# Reading a nanobody interface on a universal stress protein

A leucine projects from a helix of the target, a universal stress protein from Actinomycetes, near a strand that carries an aspartate. The binder is a nanobody facing this site.

Target sequence: MAVVVGFIPTPVGFDALDTARAQAESRGGPLIVLNVVHSNDEDDPRHASDGDLDAAADRLRGSAVRVDIRQETSDEDISDVLLDTVEKEKAELLVIGLRRERDVARHLLGITPQKLLLSAPCDVLVV

Starting nanobody: DVQLVESGGGLVQPGGSLRLSCAASGFTSSIHAMGWFRQAPGKEREFIGAINVASGNTFYAVSVKGRFTISRDNSKNTLYLQMNSLRPEDTAVYYCAALVRRSGVGIYKTYWGQGTLVTVSS

Predicted complex (target, then binder):
Amino acid sequence: MAVVVGFIPTPVGFDALDTARAQAESRGGPLIVLNVVHSNDEDDPRHASDGDLDAAADRLRGSAVRVDIRQETSDEDISDVLLDTVEKEKAELLVIGLRRERDVARHLLGITPQKLLLSAPCDVLVV
Amino acid sequence: DVQLVESGGGLVQPGGSLRLSCAASGFTSSIHAMGWFRQAPGKEREFIGAINVASGNTFYAVSVKGRFTISRDNSKNTLYLQMNSLRPEDTAVYYCAALVRRSGVGIYKTYWGQGTLVTVSS
């Protein structure tokens, strides 16, 4: 069963990749790594550079499951793009990284956490 | 066994008001948030609004802000949706949802009720 992880290139975002991989391996499903960015300039902190995507791939090298790394540009709410992917992939788990001491990832993602969590058609693991 | 049971749906004229209730049972003290969604025939389910259980803070979808009010009775573990100035486009099945944090690991799960029908028609 698929596991989807919402990825941003921050320390907690990279930690979420490790957690999501472990979950995907235990569930036997593919791991879908999704970086969602708005149609903005290159300075968007949510925008994973080619180097960030390479680092994500390196971090996940040797996974026991298929890993699919995607970057999608959208002017939709980031939570809607994540949830659409969960539905299309029939994922049983969504993993997201949110750091409490710093709300930077929360502000950068533009996510209202309760809306995302309530809306998800599967379990959500918050790292 | 957890259960969410919506009630209060029915037929109402445009401009009217209706109050929905959602009784939650079988939950432990781990309910983190509760909310309302609706699904009109042939449409995708739409988020209406939610309340954070600990803080009492509410937030609403733009489509209903100013017309709908969410509240919760902590003593009865009951969620309410007050709907005012109802319009035909508010016709839908209304669902209650409860967000539960599962023990120990930061995993969240949403439980859904079976829905209650609201029809706004003259």

All structures and mutation effects here are inferred from computation, not measured. Numbering is sequential along each chain, without an antibody scheme, and residues are the binder's unless marked as the target's.

At the start, framework F37 and CDR3 residues L99 and T110 meet that leucine, target L118, while CDR3 also runs along target D123 to V126. Each design is made from and compared with the incumbent, the best so far.

## 1. F59Y+A97L

Problem: Predicted gain, loss or no change from F59Y+A97L?

Solution: A large loss. In the incumbent, CDR2's F59 rests against target Q114, and A97, at the base of CDR3, grazes target L118. The variant has no reliable pose, so contacts cannot assign blame.

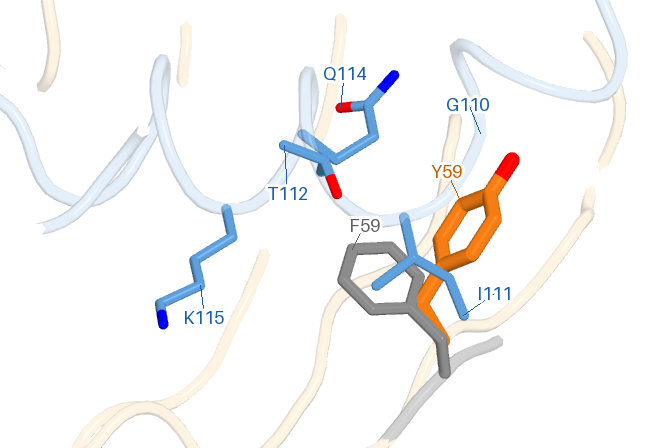
F59Y near target T112, Q114 and K115, with the old side chain gray, the new one orange and target residues blue. Dashes in these pictures mark polar contacts in a single prediction; the text goes by what most predictions agree on, which may be fewer bonds.

## 2. F59Q+K109Y

Problem: Does F59Q+K109Y reduce predicted affinity?

Solution: Yes, sharply. The mutations replace the ring against target Q114 and the CDR3 lysine paired with target D123. Losing that salt bridge may hurt, but the new pose is too uncertain to tell.

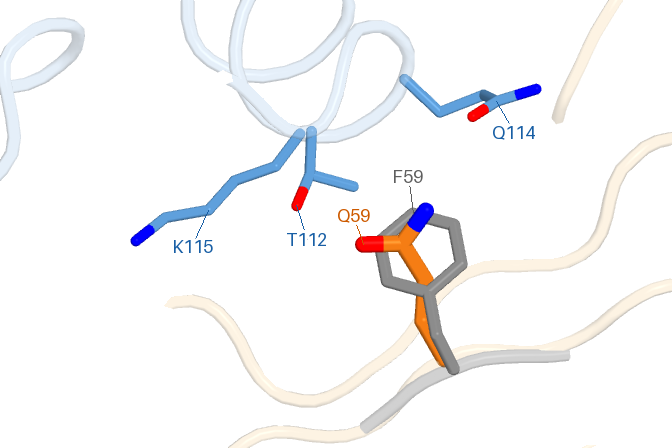
F59Q laid onto the incumbent's pose, near target T112, Q114 and K115.

## 3. F59L+Y108W

Problem: Quick check on F59L+Y108W: predicted gain, loss, or wash?

Solution: A wash, so neither is kept. In CDR3, W108 preserves tyrosine's contacts and adds target V104. L59 gives up packing against target Q114, which A33 picks up, and T110 loses its hydrogen bond to target L118. These changes may offset one another.

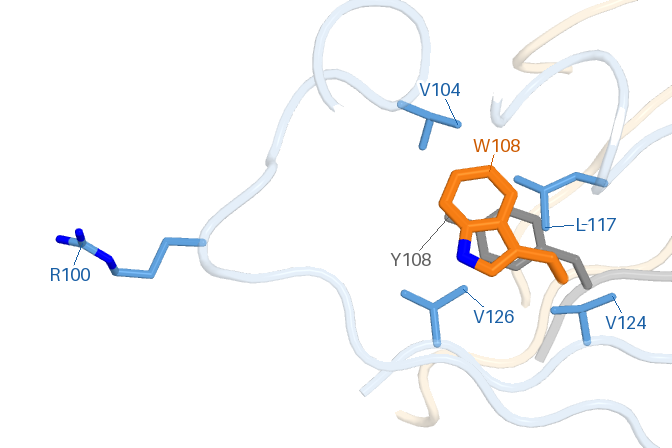
Y108W among target V104, L117, V124 and V126.

## 4. I107L

Problem: Is I107L modelled as a gain, a loss or no change?

Solution: No change, and the incumbent stays. CDR3's I107 lies against target D123 and L125. Leucine keeps only the hydrophobic partner, and R102's salt bridge to target D123 disappears at little apparent cost.

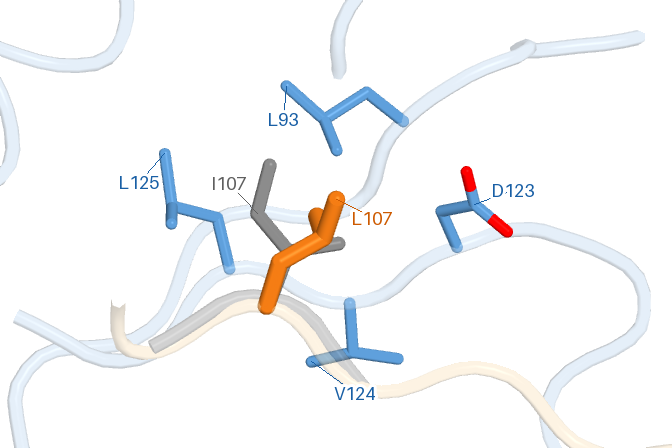
I107L beside target L93, D123 and L125.

## 5. L99I+R102F

Problem: Does L99I+R102F weaken modelled binding?

Solution: Yes, greatly. In the incumbent, L99 nestles against target L117 and L118, and R102 pairs with target D123. The variant cannot be placed dependably, and the two effects cannot be separated.

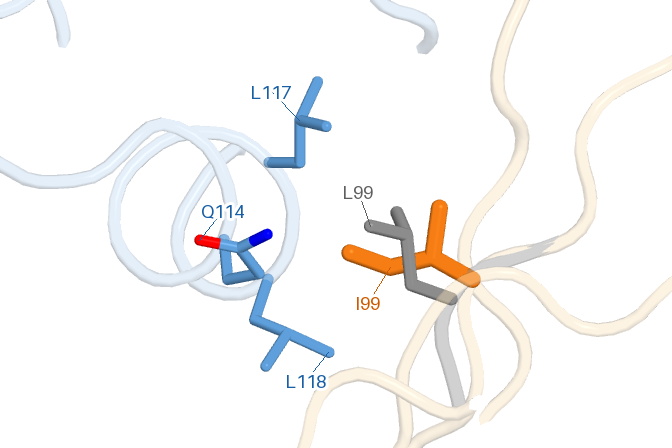
L99I near target Q114, L117 and L118.

## 6. A97V+L99I

Problem: A97V+L99I: computed gain, loss, or wash?

Solution: A large loss. Both original residues adjoin target L118, and both replacements branch close to the backbone. That shape may fit poorly here, though there is no trustworthy pose to confirm it.

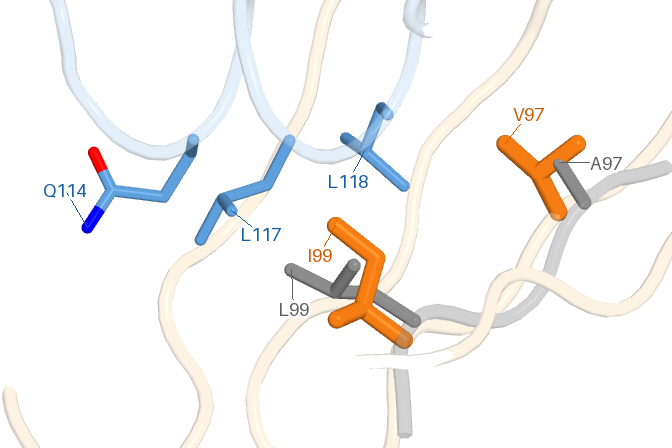
A97V+L99I beside target Q114, L117 and L118.

## 7. A50W+N52L

Problem: Expected gain, loss or no change from A50W+N52L?

Solution: A large loss. Where the original CDR2 residues only skim the surface, W50 presses on target T112, Q114, K115 and L118, and L52 meets target Q114. F59 loses its packing there, suggesting that the added bulk displaces a better arrangement.

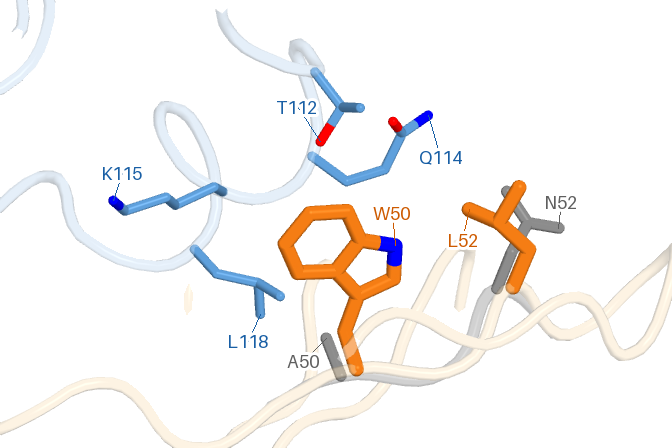
A50W+N52L with target T112, Q114, K115 and L118.

## 8. K109R

Problem: Does K109R reduce predicted affinity?

Solution: No, it increases, and this design becomes the incumbent. Both side chains form a salt bridge with target D123. Arginine's broad, flat charged group may meet the carboxylate more comfortably.

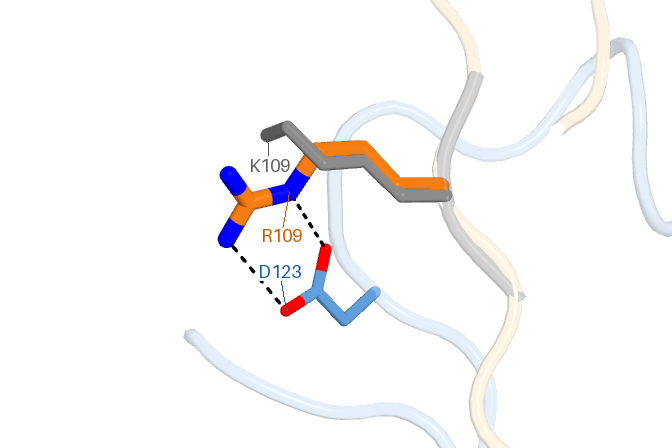
K109R beside target D123.

## 9. R102L+I107L

Problem: Quick check on R102L+I107L: modelled gain, loss, or wash?

Solution: A gain, and both carry forward. R102 only brushes target D123 in this incumbent, as does L102. L107 keeps target L125 and lets go of target D123. I107L alone is neutral in design 4, but without R109, so the credit is unclear and the contacts offer no explanation.

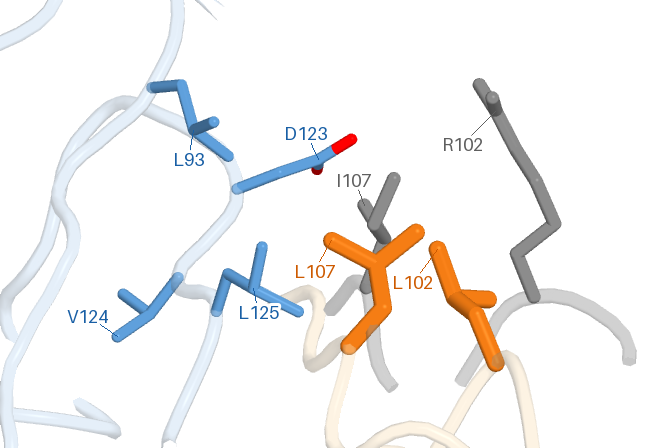
R102L+I107L near target L93, D123 and L125.

## 10. F59D+V105E

Problem: Predicted gain, loss or no change from F59D+V105E?

Solution: A gain, giving a new incumbent. Position 59 trades packing against target I111 and Q114 for packing and a hydrogen bond with target T112, whose hydroxyl could suit aspartate. In CDR3, E105 stays peripheral but now grazes target R99, an opposite charge. Either mutation could be responsible.

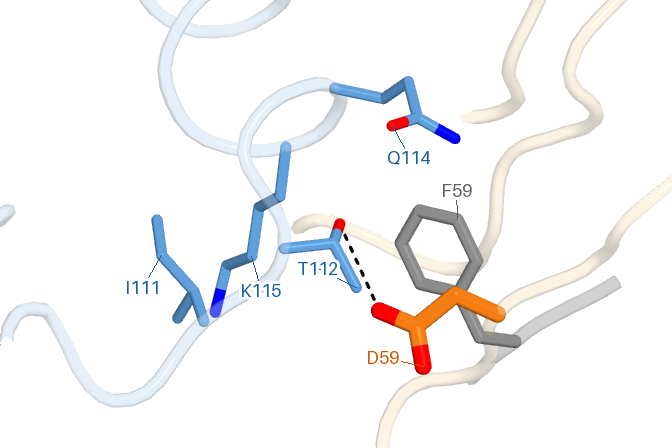
F59D among target I111, T112, Q114 and K115.

## 11. M34V+E105D

Problem: Does M34V+E105D lower computed affinity?

Solution: No, it seems steady, and neither is kept. CDR1 position 34 brushes target L118 either way. The shorter D105 no longer reaches target R99, suggesting that this faint contact matters little.

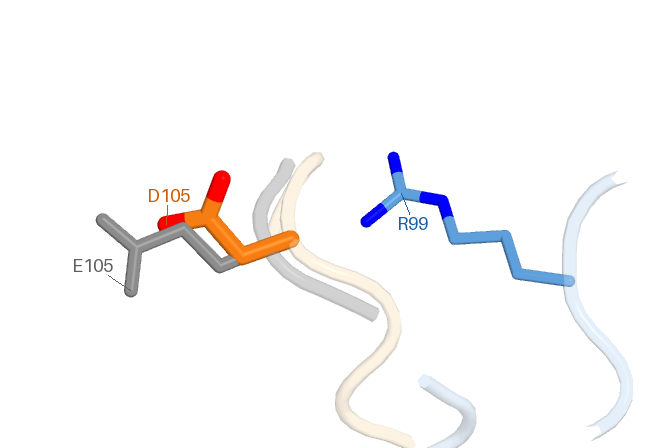
E105D with target R99.

## 12. G35L

Problem: G35L: expected gain, loss, or wash?

Solution: A large loss. CDR1's G35 scarcely meets target L118, while leucine packs against it. The pose shifts, however: F37 leaves target S119, F47 leaves target K115, and T110 loses its hydrogen bond to target L118. Glycine probably leaves room that the helix needs.

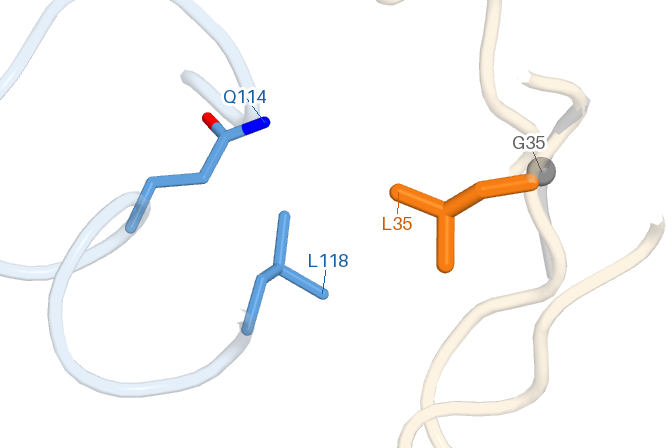
G35L near target Q114 and L118, with the old binder laid onto the new pose.

## 13. N52S+S55G

Problem: Computed gain, loss or no change from N52S+S55G?

Solution: No change, so the incumbent stands. In CDR2, position 52 grazes target Q114 before and after, and position 55 has no lasting contact. Trimming them appears to remove little.

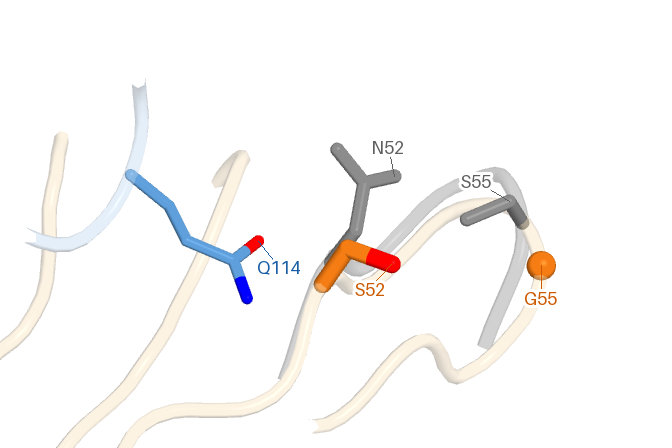
N52S+S55G with target Q114.

## 14. A98I+L99Y

Problem: Does A98I+L99Y reduce expected affinity?

Solution: Yes, steeply. CDR3 position 98 still skims target L118, and Y99, like leucine, lies against target L117 and L118. Yet T110's hydrogen bond to target L118 is lost, perhaps because the larger pair nudges the loop.

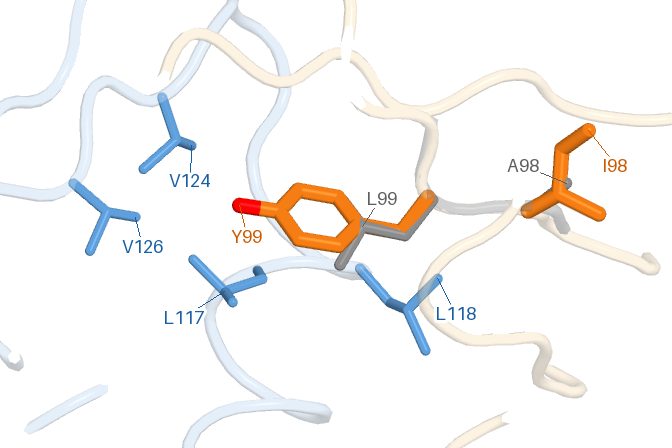
A98I+L99Y near target L117, L118, V124 and V126.

## 15. H32W

Problem: Quick check on H32W: predicted gain, loss, or wash?

Solution: A wash, and it is not kept. Neither ring at this CDR1 position touches the target consistently, which probably explains why the bulk is tolerated.

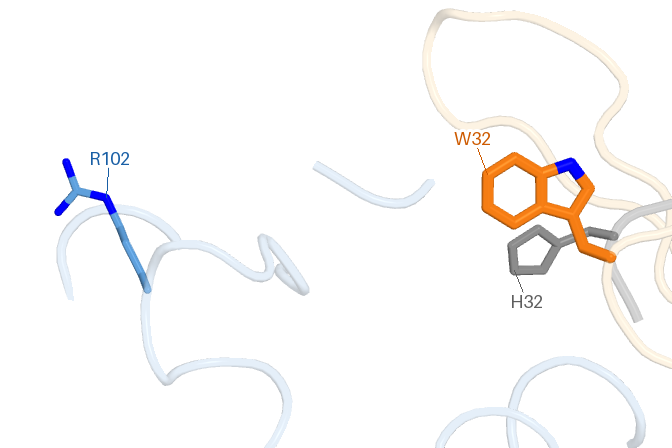
H32W with target R102.

## 16. Y108D

Problem: Modelled gain, loss or no change from Y108D?

Solution: A large loss. The backbone hydrogen bond to target V124 survives, but packing against target V126 goes. Since tryptophan is tolerated in design 3, this hydrophobic patch seems to prefer a large ring to a small charged group.

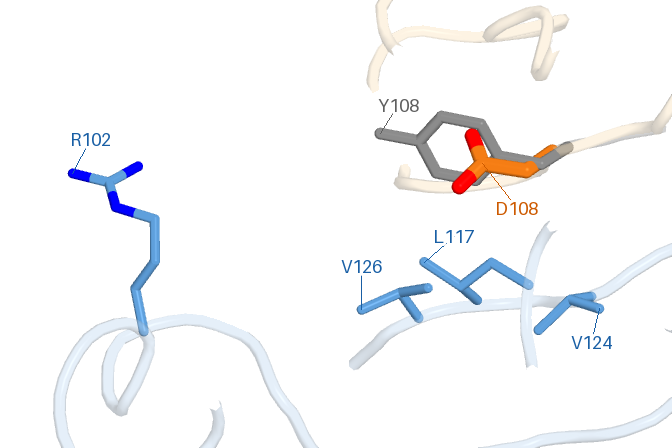
Y108D among target R102, L117, V124 and V126.

## 17. R101Y+T110I

Problem: Does R101Y+T110I weaken predicted binding?

Solution: Yes, greatly. CDR3's R101 has no persistent contact, whereas T110 hydrogen-bonds to the backbone of target L117 and L118. Isoleucine's lack of a hydroxyl is a plausible cause, but the mutations come together and give no reliable pose.

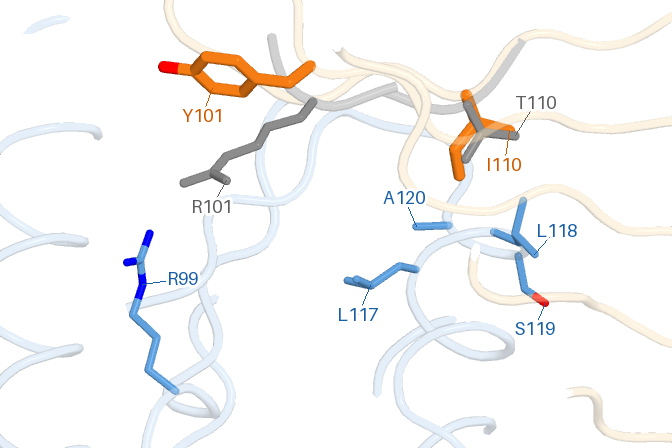
R101Y+T110I laid onto the incumbent's pose, with target R99, L117 and L118.

## 18. A33Y+L99V

Problem: A33Y+L99V: computed gain, loss, or wash?

Solution: A loss. CDR1's Y33 packs against target Q114, L117 and L118, where alanine makes little contact. V99 keeps leucine's partners, but T110's hydrogen bond to target L118 goes. That may contribute, although design 3 loses the same bond without a net penalty.

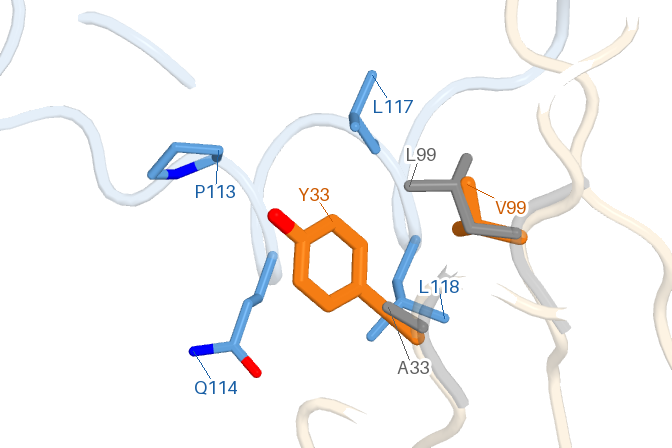
A33Y+L99V beside target Q114, L117 and L118.

## The best design

Design 10 ranks highest, with predicted binding far better than the start's. It carries F59D+R102L+V105E+I107L+K109R, and its interface is modelled with confidence.

Final sequence: DVQLVESGGGLVQPGGSLRLSCAASGFTSSIHAMGWFRQAPGKEREFIGAINVASGNTDYAVSVKGRFTISRDNSKNTLYLQMNSLRPEDTAVYYCAALVRLSGEGLYRTYWGQGTLVTVSS

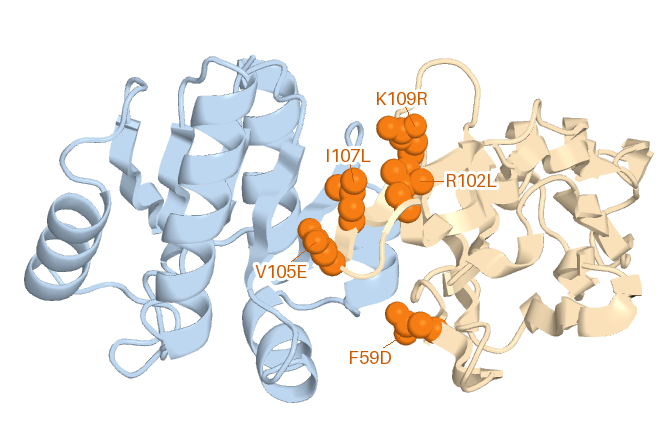
The final complex, with the target pale blue, the binder pale orange and side chains that differ from the start as orange spheres.

## What this target wants

At the helix, the predictions favor a close hydrophobic fit around target L118: F37 and L99 against it, glycine leaving room at 35, and F47 on nearby target K115. Small polar side chains complete the fit, with T110 bonding to the helix backbone and D59 to target T112.

Along the strand, they favor backbone pairing through G106 and Y108, an aromatic ring at 108, an aliphatic side chain at 107 against target L125, and arginine at 109 opposite target D123.

Positions 32, 34, 55 and 105 appear tolerant of the changes tried. The predictions disfavor leucine at 35 and aspartate at 108. On the less direct evidence of paired mutations, they also disfavor enlarging A50, A97 or A98 and replacing L99 or T110. Around target L118, they favor preserving the existing fit over adding contact.